Scientist: Picture a target surface crowded with arginines, whose positive charge calls for acids, yet broken up by prolines, a tyrosine, an isoleucine and a histidine that offer flatter, greasier footing. How does a small binder satisfy both? The target is a cysteine dioxygenase from Burkholderiales, and the binder is a 69-residue minibinder.
Target sequence: MLTSTLAPASQTGRSALGGLVAAIGRAIETAPPEQLPQAVCDALRDRLPAAGLLSAQQRQGHADRYTRHILYAHPQGLFTIVALVWRPGQITPIHGHYTWCSYFILEGDMQEEHFAWDPATRCATRRGIVHRPQGDAAASHAGMEEIHRLRNDGAGTAISIHVYGVDGPRVSTHVNRIAELAPA
Starting binder, our first reference: MIKLTEKELKEFLKKNLSDDPEIFKELFEIFKKYLKKGKVKAKYDENGNLVLAIMDDGKVLEEFTFPRR

Folding the sequences together gives this model.
């Protein structure tokens, strides 16, 4: 009895995720490549926040670093939706991107540091910082033109929803294109 | 802490990133740098995937998960 041992999933959560998946799919299908990250970002703004999107497990963080929870992986690898959970003080490396990305701040606030990339030295230099309050969204193209570092400077847990143009198994290896800060 | 040789690391990354040689090249250079400093860890996650981590100042800078074959 293959189906008799499965616990029911939340219907509100399934509906919210299904709607988000459909909106992102339409954005990818219709947007020209140069506009695709922004179109997905707009879909995130249109659909989020959504009641019941995340299960309790998908809200769990980890002490050592920010936590990835894959919410959806497109069967043909067109995109993957990931919840990132940020306990206070958690931070990404400085990075550019191997694929397009779009994200939305679901809970809490994030800081986004921006850097200029020098391909000759393979180093980044600080350009500025943007405050990303709850409800804000941003998009990045593939490459090193939009390198940044995200961090949670707040006292509480933050959660962001990210969409990447890769299949699920490649989320940790085929997105963040790590850069190092230039010596002072 | 698991110790990896540079050769073992290169062969693992080449196998697991065989479809993406530019990503392999860039990740190997990063891992090679941190390996020389003794700052690469390897572990298995709860799903049996191999996870490689680079460390900075006692903290995980980033984790790279490679699905089990």
């Amino acid at each position: 009895m293959l189906t008799s041992t499965l616990a029911p999933a939340s219907q509100t959560g399934r509906s919210a995720l299904g709607g988000l998946v459909a909106a992102i799919g339409r954005a990818i299908e219709t947007a020209p490549p140069e506009q695709l990250p922004q179109a997905v970002c707009d879909a995130l703004r249109d659909r989020l926040p959504a009641a019941g999107l995340l299960s309790a497990q998908q809200r769990q963080g980890h002490a050592d670093r920010y936590t990835r929870h894959i919410l959806y992986a497109h069967p043909q690898g067109l995109f993957t939706i990931v919840a990132l959970v940020w306990r206070p003080g958690q931070i990404t490396p400085i990075h550019g991107h191997y694929t397009w990305c779009s994200y939305f701040i679901l809970e809490g606030d994030m800081q986004e540091e921006h850097f200029a990339w020098d391909p000759a030295t393979r180093c980044a230099t600080r350009r500025g910082i943007v405050h990303r309050p709850q409800g804000d969204a941003a998009a990045s193209h593939a490459g090193m033109e939009e390198i940044h570092r995200l961090r949670n400077d707040g006292a509480g847990t933050a959660i962001s929803i990210h969409v990447y143009g890769v299949d699920g198994p490649r989320v940790s290896t085929h997105v963040n294109r790590i850069a190092e800060l230039a010596p002072a | 802490m698991i110790k990896l040789t540079e050769k073992e690391l290169k062969e693992f990354l080449k196998k697991n990133l065989s479809d993406d040689p530019e990503i392999f090249k860039e990740l190997f250079e990063i891992f090679k740098k941190y390996l020389k400093k003794g700052k690469v860890k390897a572990k298995y996650d709860e799903n049996g995937n191999l996870v490689l981590a680079i460390m900075d100042d006692g903290k995980v800078l980033e984790e790279f998960t490679f699905p089990r074959r």

Colleague: One caution first: every structure and binding outcome here is a computed estimate, and nothing has been measured. The binder meets the target with its first two helices, its third strand and the loops beside them.

Scientist: Trial 1 pairs L4Y with E26D. The binder's L4 sits in a loop and has no steady target contact. E26, on helix 2, hydrogen-bonds to the target's Y98, lies against it, and forms a salt bridge with the target's R177. Is the double mutant a stronger or weaker binder than the reference?

Colleague: Stronger, by prediction, so it becomes the new reference. D26 keeps all those contacts and adds a salt bridge to the target's R122. Y4 still touches nothing. Elsewhere, the binder's L27 now rests on the target's T173, while D19 loses its salt bridge with R170. An acid reaching two arginines is a plausible reason, though the two mutations aren't separated.

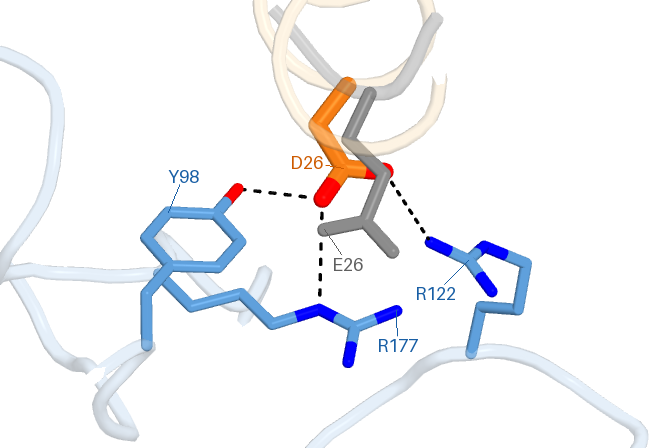
Close-up of E26D with the target's Y98, R122 and R177; the old side chain is gray, the new one orange and the target's residues blue. The close-ups each come from a single predicted structure, whose polar contacts are dashed; the text follows the consensus of the predictions, so the two can differ.

Scientist: Trial 2 is L17Y with P67L. L17, on helix 1, only grazes the target's H174, and P67, in the tail loop, sits against the target's P169. Might this variant be expected to bind more poorly?

Colleague: No; predicted binding is about the same, and the reference stays. Y17's side chain hydrogen-bonds to the backbone of the target's T173 and lies against T173 and H174. L67 still covers P169. But the binder's E22 loses a salt bridge with R177, I23 comes away from H174, and L27 leaves T173. Perhaps the gains and losses roughly cancel.

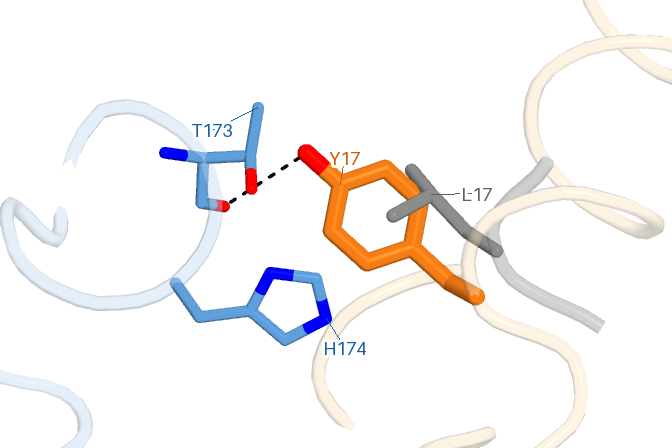
Close-up of L17Y with the target's T173 and H174.

Scientist: Trial 3: L27N, E62N and P67L together. L27 rests on the target's T173 and P67 on P169. E62, on strand 3, forms salt bridges with the target's R68 and R65, hydrogen-bonds to Y66, and lies against P93 and I178. Good idea or bad idea for binding?

Colleague: Bad idea; predicted binding drops a long way, and the reference stands. N62 keeps only I178, N27 merely brushes Y98, and L67 holds P169. The binder's F64 also loses I178. My inference is that a neutral asparagine can't replace glutamate's charge between two arginines, but three mutations moved at once.

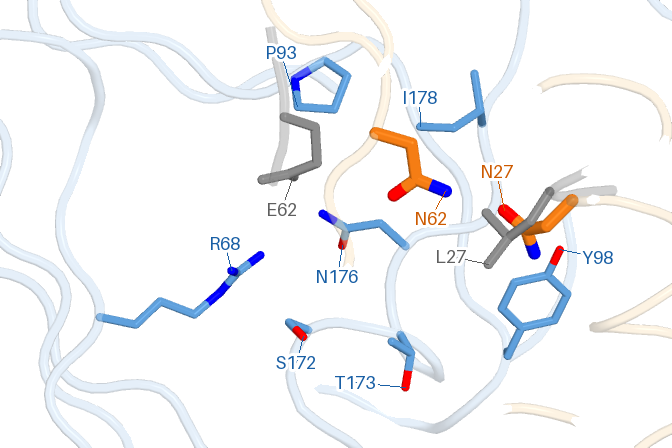
Close-up of E62N and L27N with the target's R68, P93, Y98, S172, T173, N176 and I178.

Scientist: Trial 4 changes the same glutamate differently: E62F, with F64V. The binder's F64 lies against the target's T173 and I178. Is this pair stronger or weaker than the reference?

Colleague: Weaker, the predictions say, so it isn't carried forward. F62 keeps P93 and I178 but loses both salt bridges and the hydrogen bond to Y66. V64 keeps T173 and loses I178. Lost charge at one position and lost bulk at the other could each contribute; the trial can't apportion them.

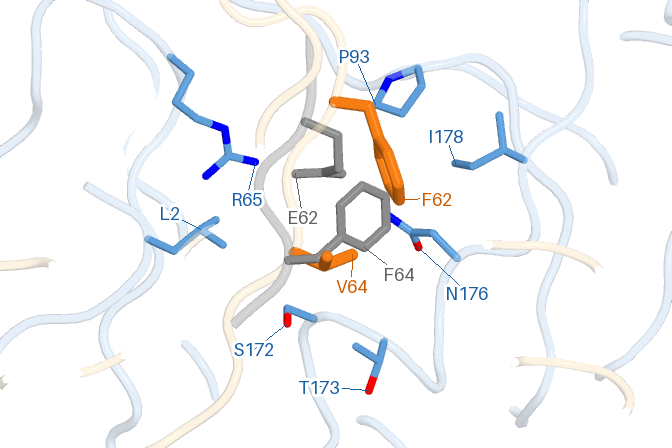
Close-up of E62F and F64V with the target's L2, R65, P93, S172, T173, N176 and I178.

Scientist: Trial 5 brings back L17Y, now with M55L. L17 still just grazes H174, and the binder's M55, on strand 2, has no steady target contact. Should we expect poorer binding?

Colleague: Yes, much poorer in the predictions, and the reference holds. Y17 lies against H174, but the hydrogen bond to T173 seen in trial 2 is absent. L55 touches nothing, and E62 comes off I178. Those contacts don't really explain so large a drop. L17Y came out about even beside P67L, so the tyrosine alone is not an obvious culprit.

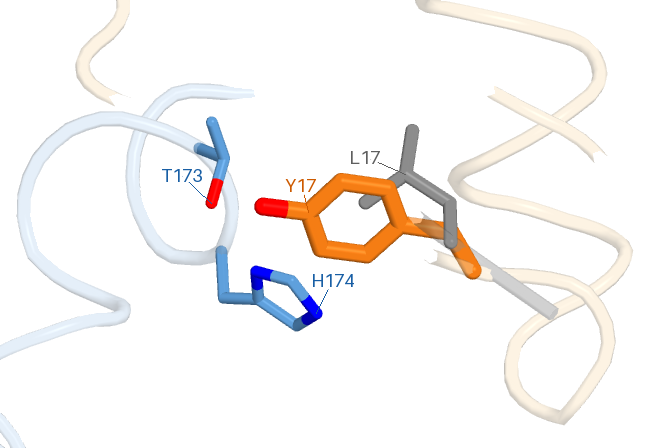
Close-up of L17Y with the target's T173 and H174.

Scientist: Trial 6 is L27N with E62N, which is trial 3 without the tail mutation. The old contacts are the same: L27 on T173, and E62 on its arginines, Y66, P93 and I178. Good idea or bad?

Colleague: Bad again, with a large predicted loss; the reference is unchanged. N62 retains only I178, and N27 just brushes Y98. The binder's D19 gains a salt bridge with R170 and a hydrogen bond to H174, yet that doesn't rescue it. So P67L isn't needed to explain trial 3's failure. Lost charge at position 62 remains the likelier reason, though L27N is still along for the ride.

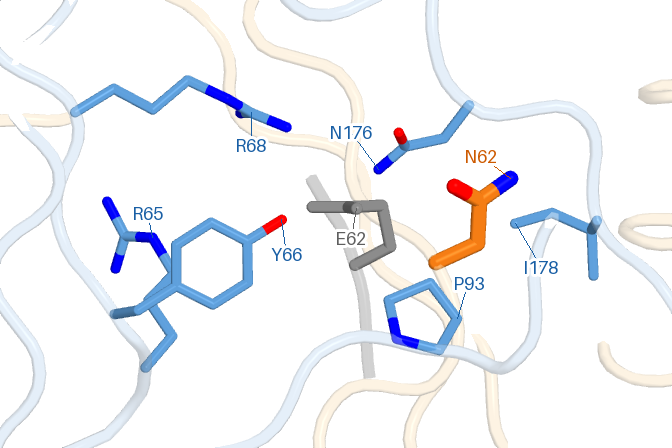
Close-up of E62N with the target's R65, Y66, R68, P93, N176 and I178.

Scientist: Trial 7: L17V, I30P and E63D. L17 grazes H174, I30 on helix 2 rests on the target's I178, and E63 on strand 3 lies against R65. Stronger or weaker than the reference?

Colleague: Far weaker, as predicted, and the reference stays. The model can't settle on a believable placement for the complex, so there are no new contacts to read. Proline tends to break helices, which makes I30P the natural suspect, but that is inference.

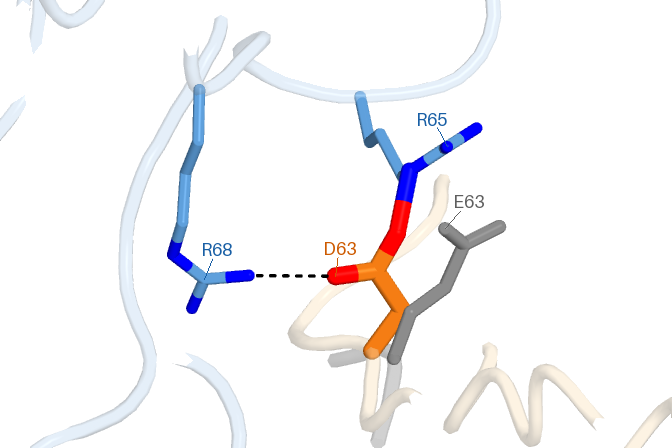
Close-up of E63D with the target's R65 and R68.

Scientist: Trial 8 is L17F with E62L. That changes the residue grazing H174 and the glutamate that pairs with R65 and R68, bonds to Y66, and covers P93 and I178. Might it bind more poorly?

Colleague: Yes, far more poorly by prediction; we keep the reference. Again there is no dependable docked arrangement to inspect. Leucine brings no charge to the arginines, which fits the other losses at position 62, but L17F could matter too.

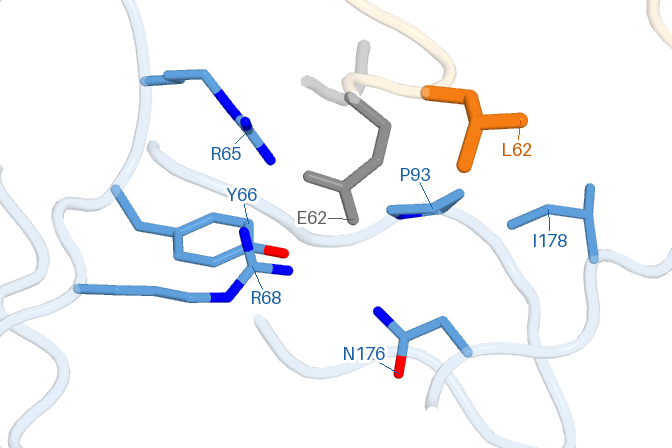
Close-up of E62L with the target's R65, Y66, R68, P93, N176 and I178.

Scientist: Trial 9: E63M and F64H. E63 lies against the target's R65, and F64 against T173 and I178. Good idea for binding?

Colleague: Bad idea; the predicted drop is large, and the reference remains. The binding arrangement is too uncertain to give contacts. One mutation removes a negative charge beside an arginine, and the other puts a smaller, more polar ring where phenylalanine met greasy surface. Either could hurt.

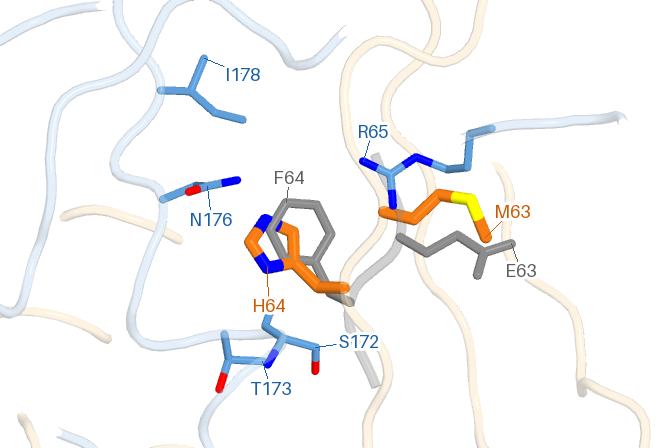
Close-up of F64H and E63M with the target's R65, S172, T173, N176 and I178.

Scientist: Trial 10 goes bigger: I30F with F64W. I30 rests on I178; F64 touches T173 and I178. Is that a stronger or weaker binder?

Colleague: Weaker, according to the predictions, so the reference stays put. Both new side chains keep the old contacts, and D19 regains R170. However, E22 loses its salt bridge with R177, L27 leaves T173, and E62 leaves I178. The added bulk may push neighbours out of place.

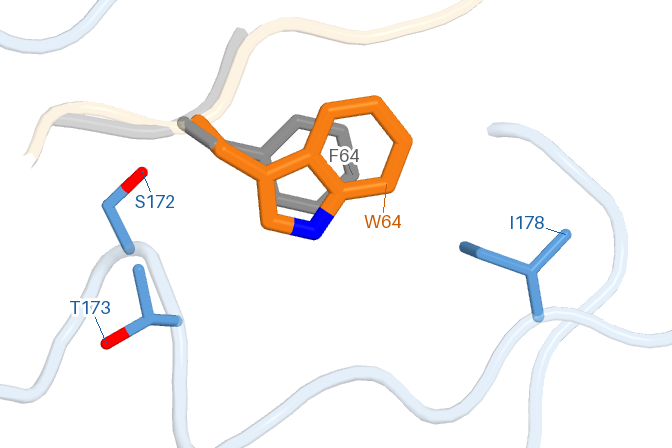
Close-up of F64W with the target's S172, T173 and I178.

Scientist: Trial 11 combines L17Y, L27N and P67L. The old residues graze H174, rest on T173 and sit against P169, respectively. Would you expect poorer binding?

Colleague: No; predicted binding improves, and this becomes the new reference. Y17 again hydrogen-bonds to T173's backbone and covers T173 and H174. L67 stays on P169, and N27 hydrogen-bonds to the target's Y98. E22 does lose R177. Trial 2 was this same set without L27N and came out even, so L27N makes the difference here, probably because asparagine can hydrogen-bond to the tyrosine and leucine can't.

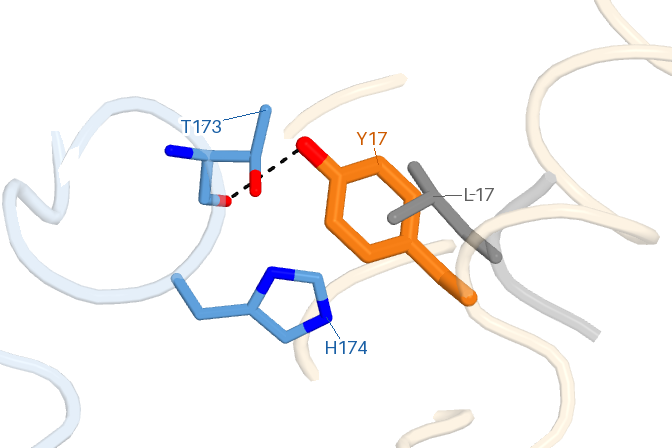
Close-up of L17Y with the target's T173 and H174.

Scientist: Against that new reference, trial 12 makes I54Y, E63T and F66T. I54 on strand 2 barely reaches I178, E63 lies against R65, and the binder's F66 rests on T173. Good idea or bad idea?

Colleague: Bad idea; predicted binding falls sharply, and the reference holds. Y54 gains P93 and I178, and T63 even hydrogen-bonds to R65. But T66 loses T173, K33 leaves E180, and V60 leaves R65. Threonine is too small to stand in for phenylalanine, which may be part of it.

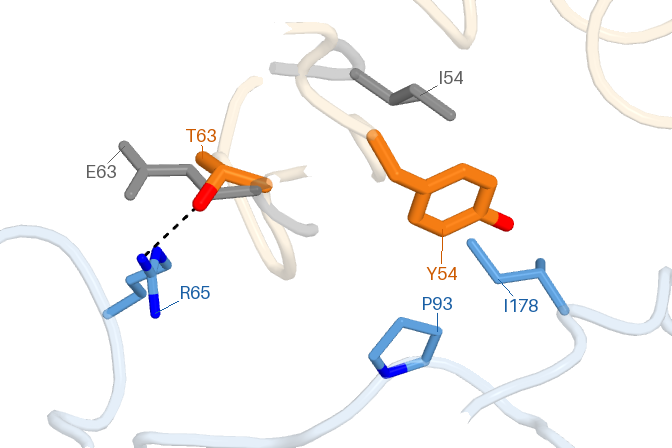
Close-up of E63T and I54Y with the target's R65, P93 and I178.

Scientist: Trial 13: E62N with T65I. In this reference E62 pairs with R65 and R68, hydrogen-bonds to Y66 and N176, and covers P93 and I178. The binder's T65 hydrogen-bonds to S172 through its backbone. Stronger or weaker?

Colleague: Weaker, by prediction, and not adopted. N62 keeps P93 and I178 but loses every polar contact. I65 keeps its bond to S172, as a backbone contact can when the side chain changes. N27 also loses Y98. The missing charge at position 62 is the simplest explanation.

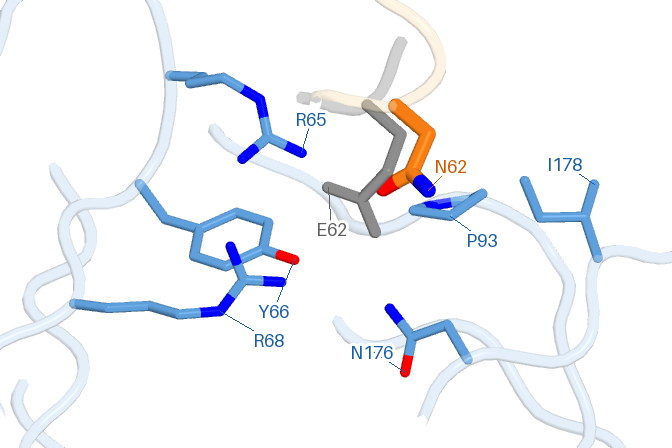
Close-up of E62N with the target's R65, Y66, R68, P93, N176 and I178.

Scientist: Trial 14 is Y17P, E63R and F64M. Y17 holds T173 and H174, E63 lies against R65, and F64 covers T173 and I178. Might this one bind more poorly?

Colleague: Yes, the predictions put it far below the reference, which stays. P17 touches nothing steadily, and M64 loses I178. R63 finds a salt bridge with the target's D64 but sits close to R65, where like charges repel. That clash and the lost tyrosine both look costly, though neither is tested alone.

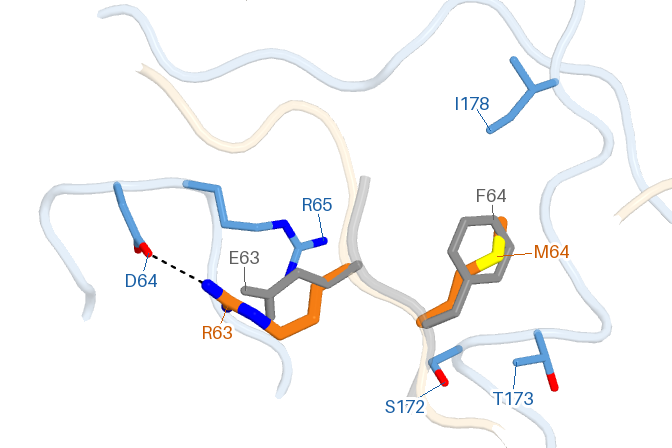
Close-up of E63R and F64M with the target's D64, R65, S172, T173 and I178.

Scientist: Trial 15: T65N and F66T. T65 has its backbone bond to S172, and F66 rests on T173. Good or bad for binding?

Colleague: Bad; binding is predicted to weaken, and the reference is kept. N65 still hydrogen-bonds to S172 and lies against it, but T66 loses T173, and F64 leaves T173 as well. Losing aromatic cover over that threonine is the likely cost.

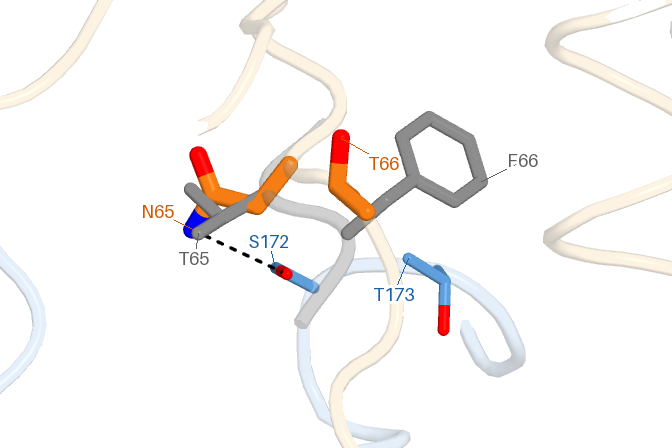
Close-up of T65N and F66T with the target's S172 and T173.

Scientist: Trial 16: E62T with L67Y. E62 has its full set of contacts with R65, R68, Y66, N176, P93 and I178, and L67 sits on P169. Stronger or weaker than the reference?

Colleague: Neither; it is predicted to be about on par, so the reference doesn't change. T62 keeps only P93. Y67 covers P169 and reaches the target's L2. N27 loses Y98 and F64 loses I178, but the binder's E63 now forms a salt bridge with R65. That neighbouring acid may cover part of the lost charge.

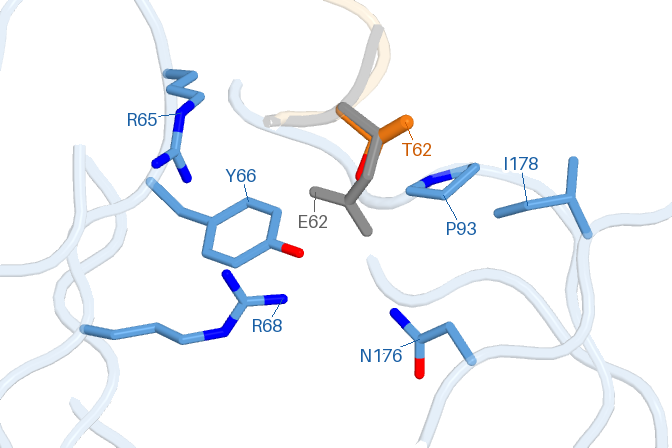
Close-up of E62T with the target's R65, Y66, R68, P93, N176 and I178.

Scientist: Trial 17: I54F, F66Y and L67W. I54 barely meets I178, F66 rests on T173, and L67 sits on P169. Should we expect poorer binding?

Colleague: Yes, poorer binding is predicted, and the reference stays. F54 gains P93 and I178, and Y66 keeps T173, but W67 loses P169. I23 also leaves H174, V60 leaves R65, and E62 drops its salt bridge with R65. Bulky rings may be disturbing better contacts nearby.

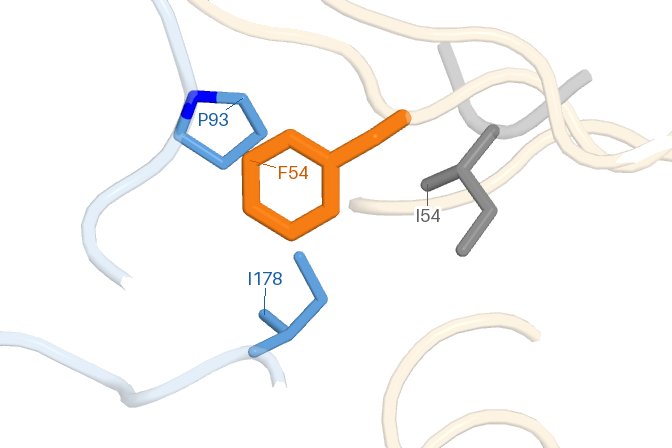
Close-up of I54F with the target's P93 and I178.

Scientist: Trial 18: E22K with I54L. In the current reference E22 has no steady target contact, and I54 barely meets I178. Good idea or bad idea?

Colleague: Good idea; predicted affinity rises, and this is the new reference. K22 still touches nothing, and L54 meets I178 as lightly as before. D26 trades its hydrogen bond with Y98 for closer contact with R177, and N27 now lies against Y98. Those shifts are too small to explain the gain with any confidence.

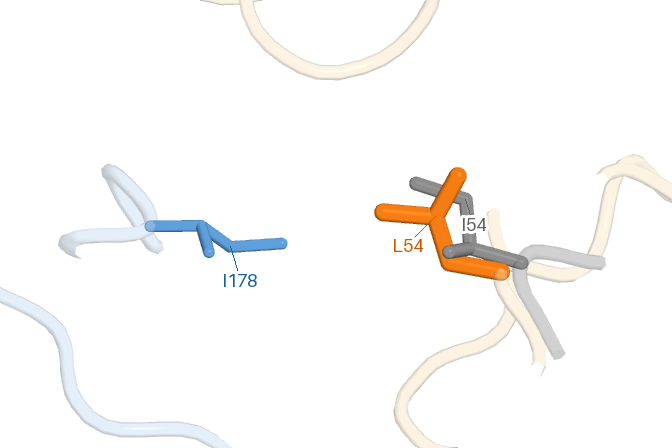
Close-up of I54L with the target's I178.

Scientist: So which design finishes on top?

Colleague: That last one. It carries L4Y, L17Y, E22K, E26D, L27N, I54L and P67L, and is predicted to bind far better than the starting design.
Final binder: MIKYTEKELKEFLKKNYSDDPKIFKDNFEIFKKYLKKGKVKAKYDENGNLVLALMDDGKVLEEFTFLRR

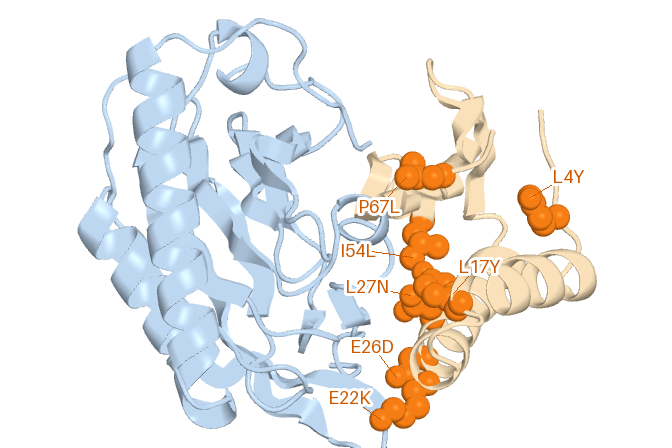
The whole final complex, with the target pale blue, the binder pale orange and the side chains that differ from the start as orange spheres.

Scientist: What does this target want from a binder, then?

Colleague: Acids facing its arginines, first of all. The predictions favor glutamate at position 62, which meets R65 and R68. Asparagine, phenylalanine and leucine there all came with losses, and threonine only broke even, always beside other mutations. Position 63 also favors glutamate next to R65: aspartate, methionine, threonine and arginine all sat in much weaker variants. D26 and D19 serve R177 and R170, and K33 answers the one acid nearby, E180.

Scientist: And the greasier footing?

Colleague: Keep phenylalanine at 64 and 66, over T173, with F64 also reaching I178. Smaller, more polar or bulkier replacements at 64 all did worse, as did threonine or tyrosine at 66, though never tested alone. I30 suits I178; avoid proline in that helix. At 54, leucine was in a winning pair, while tyrosine and phenylalanine were in losing sets. At 67, leucine covers P169, and tryptophan lost it.

Scientist: What about polar contacts?

Colleague: Tyrosine at 17 can bond to T173's backbone and cover H174, but it needs the right company, as trial 5 shows. Asparagine at 27 suits Y98, provided E62 is there: both times it arrived with E62N, binding was predicted to fall badly. At 65 the backbone does the work, so the side chain seems less critical. Above all, the predictions favor keeping the acids and phenylalanines of strand 3 and making modest changes around them.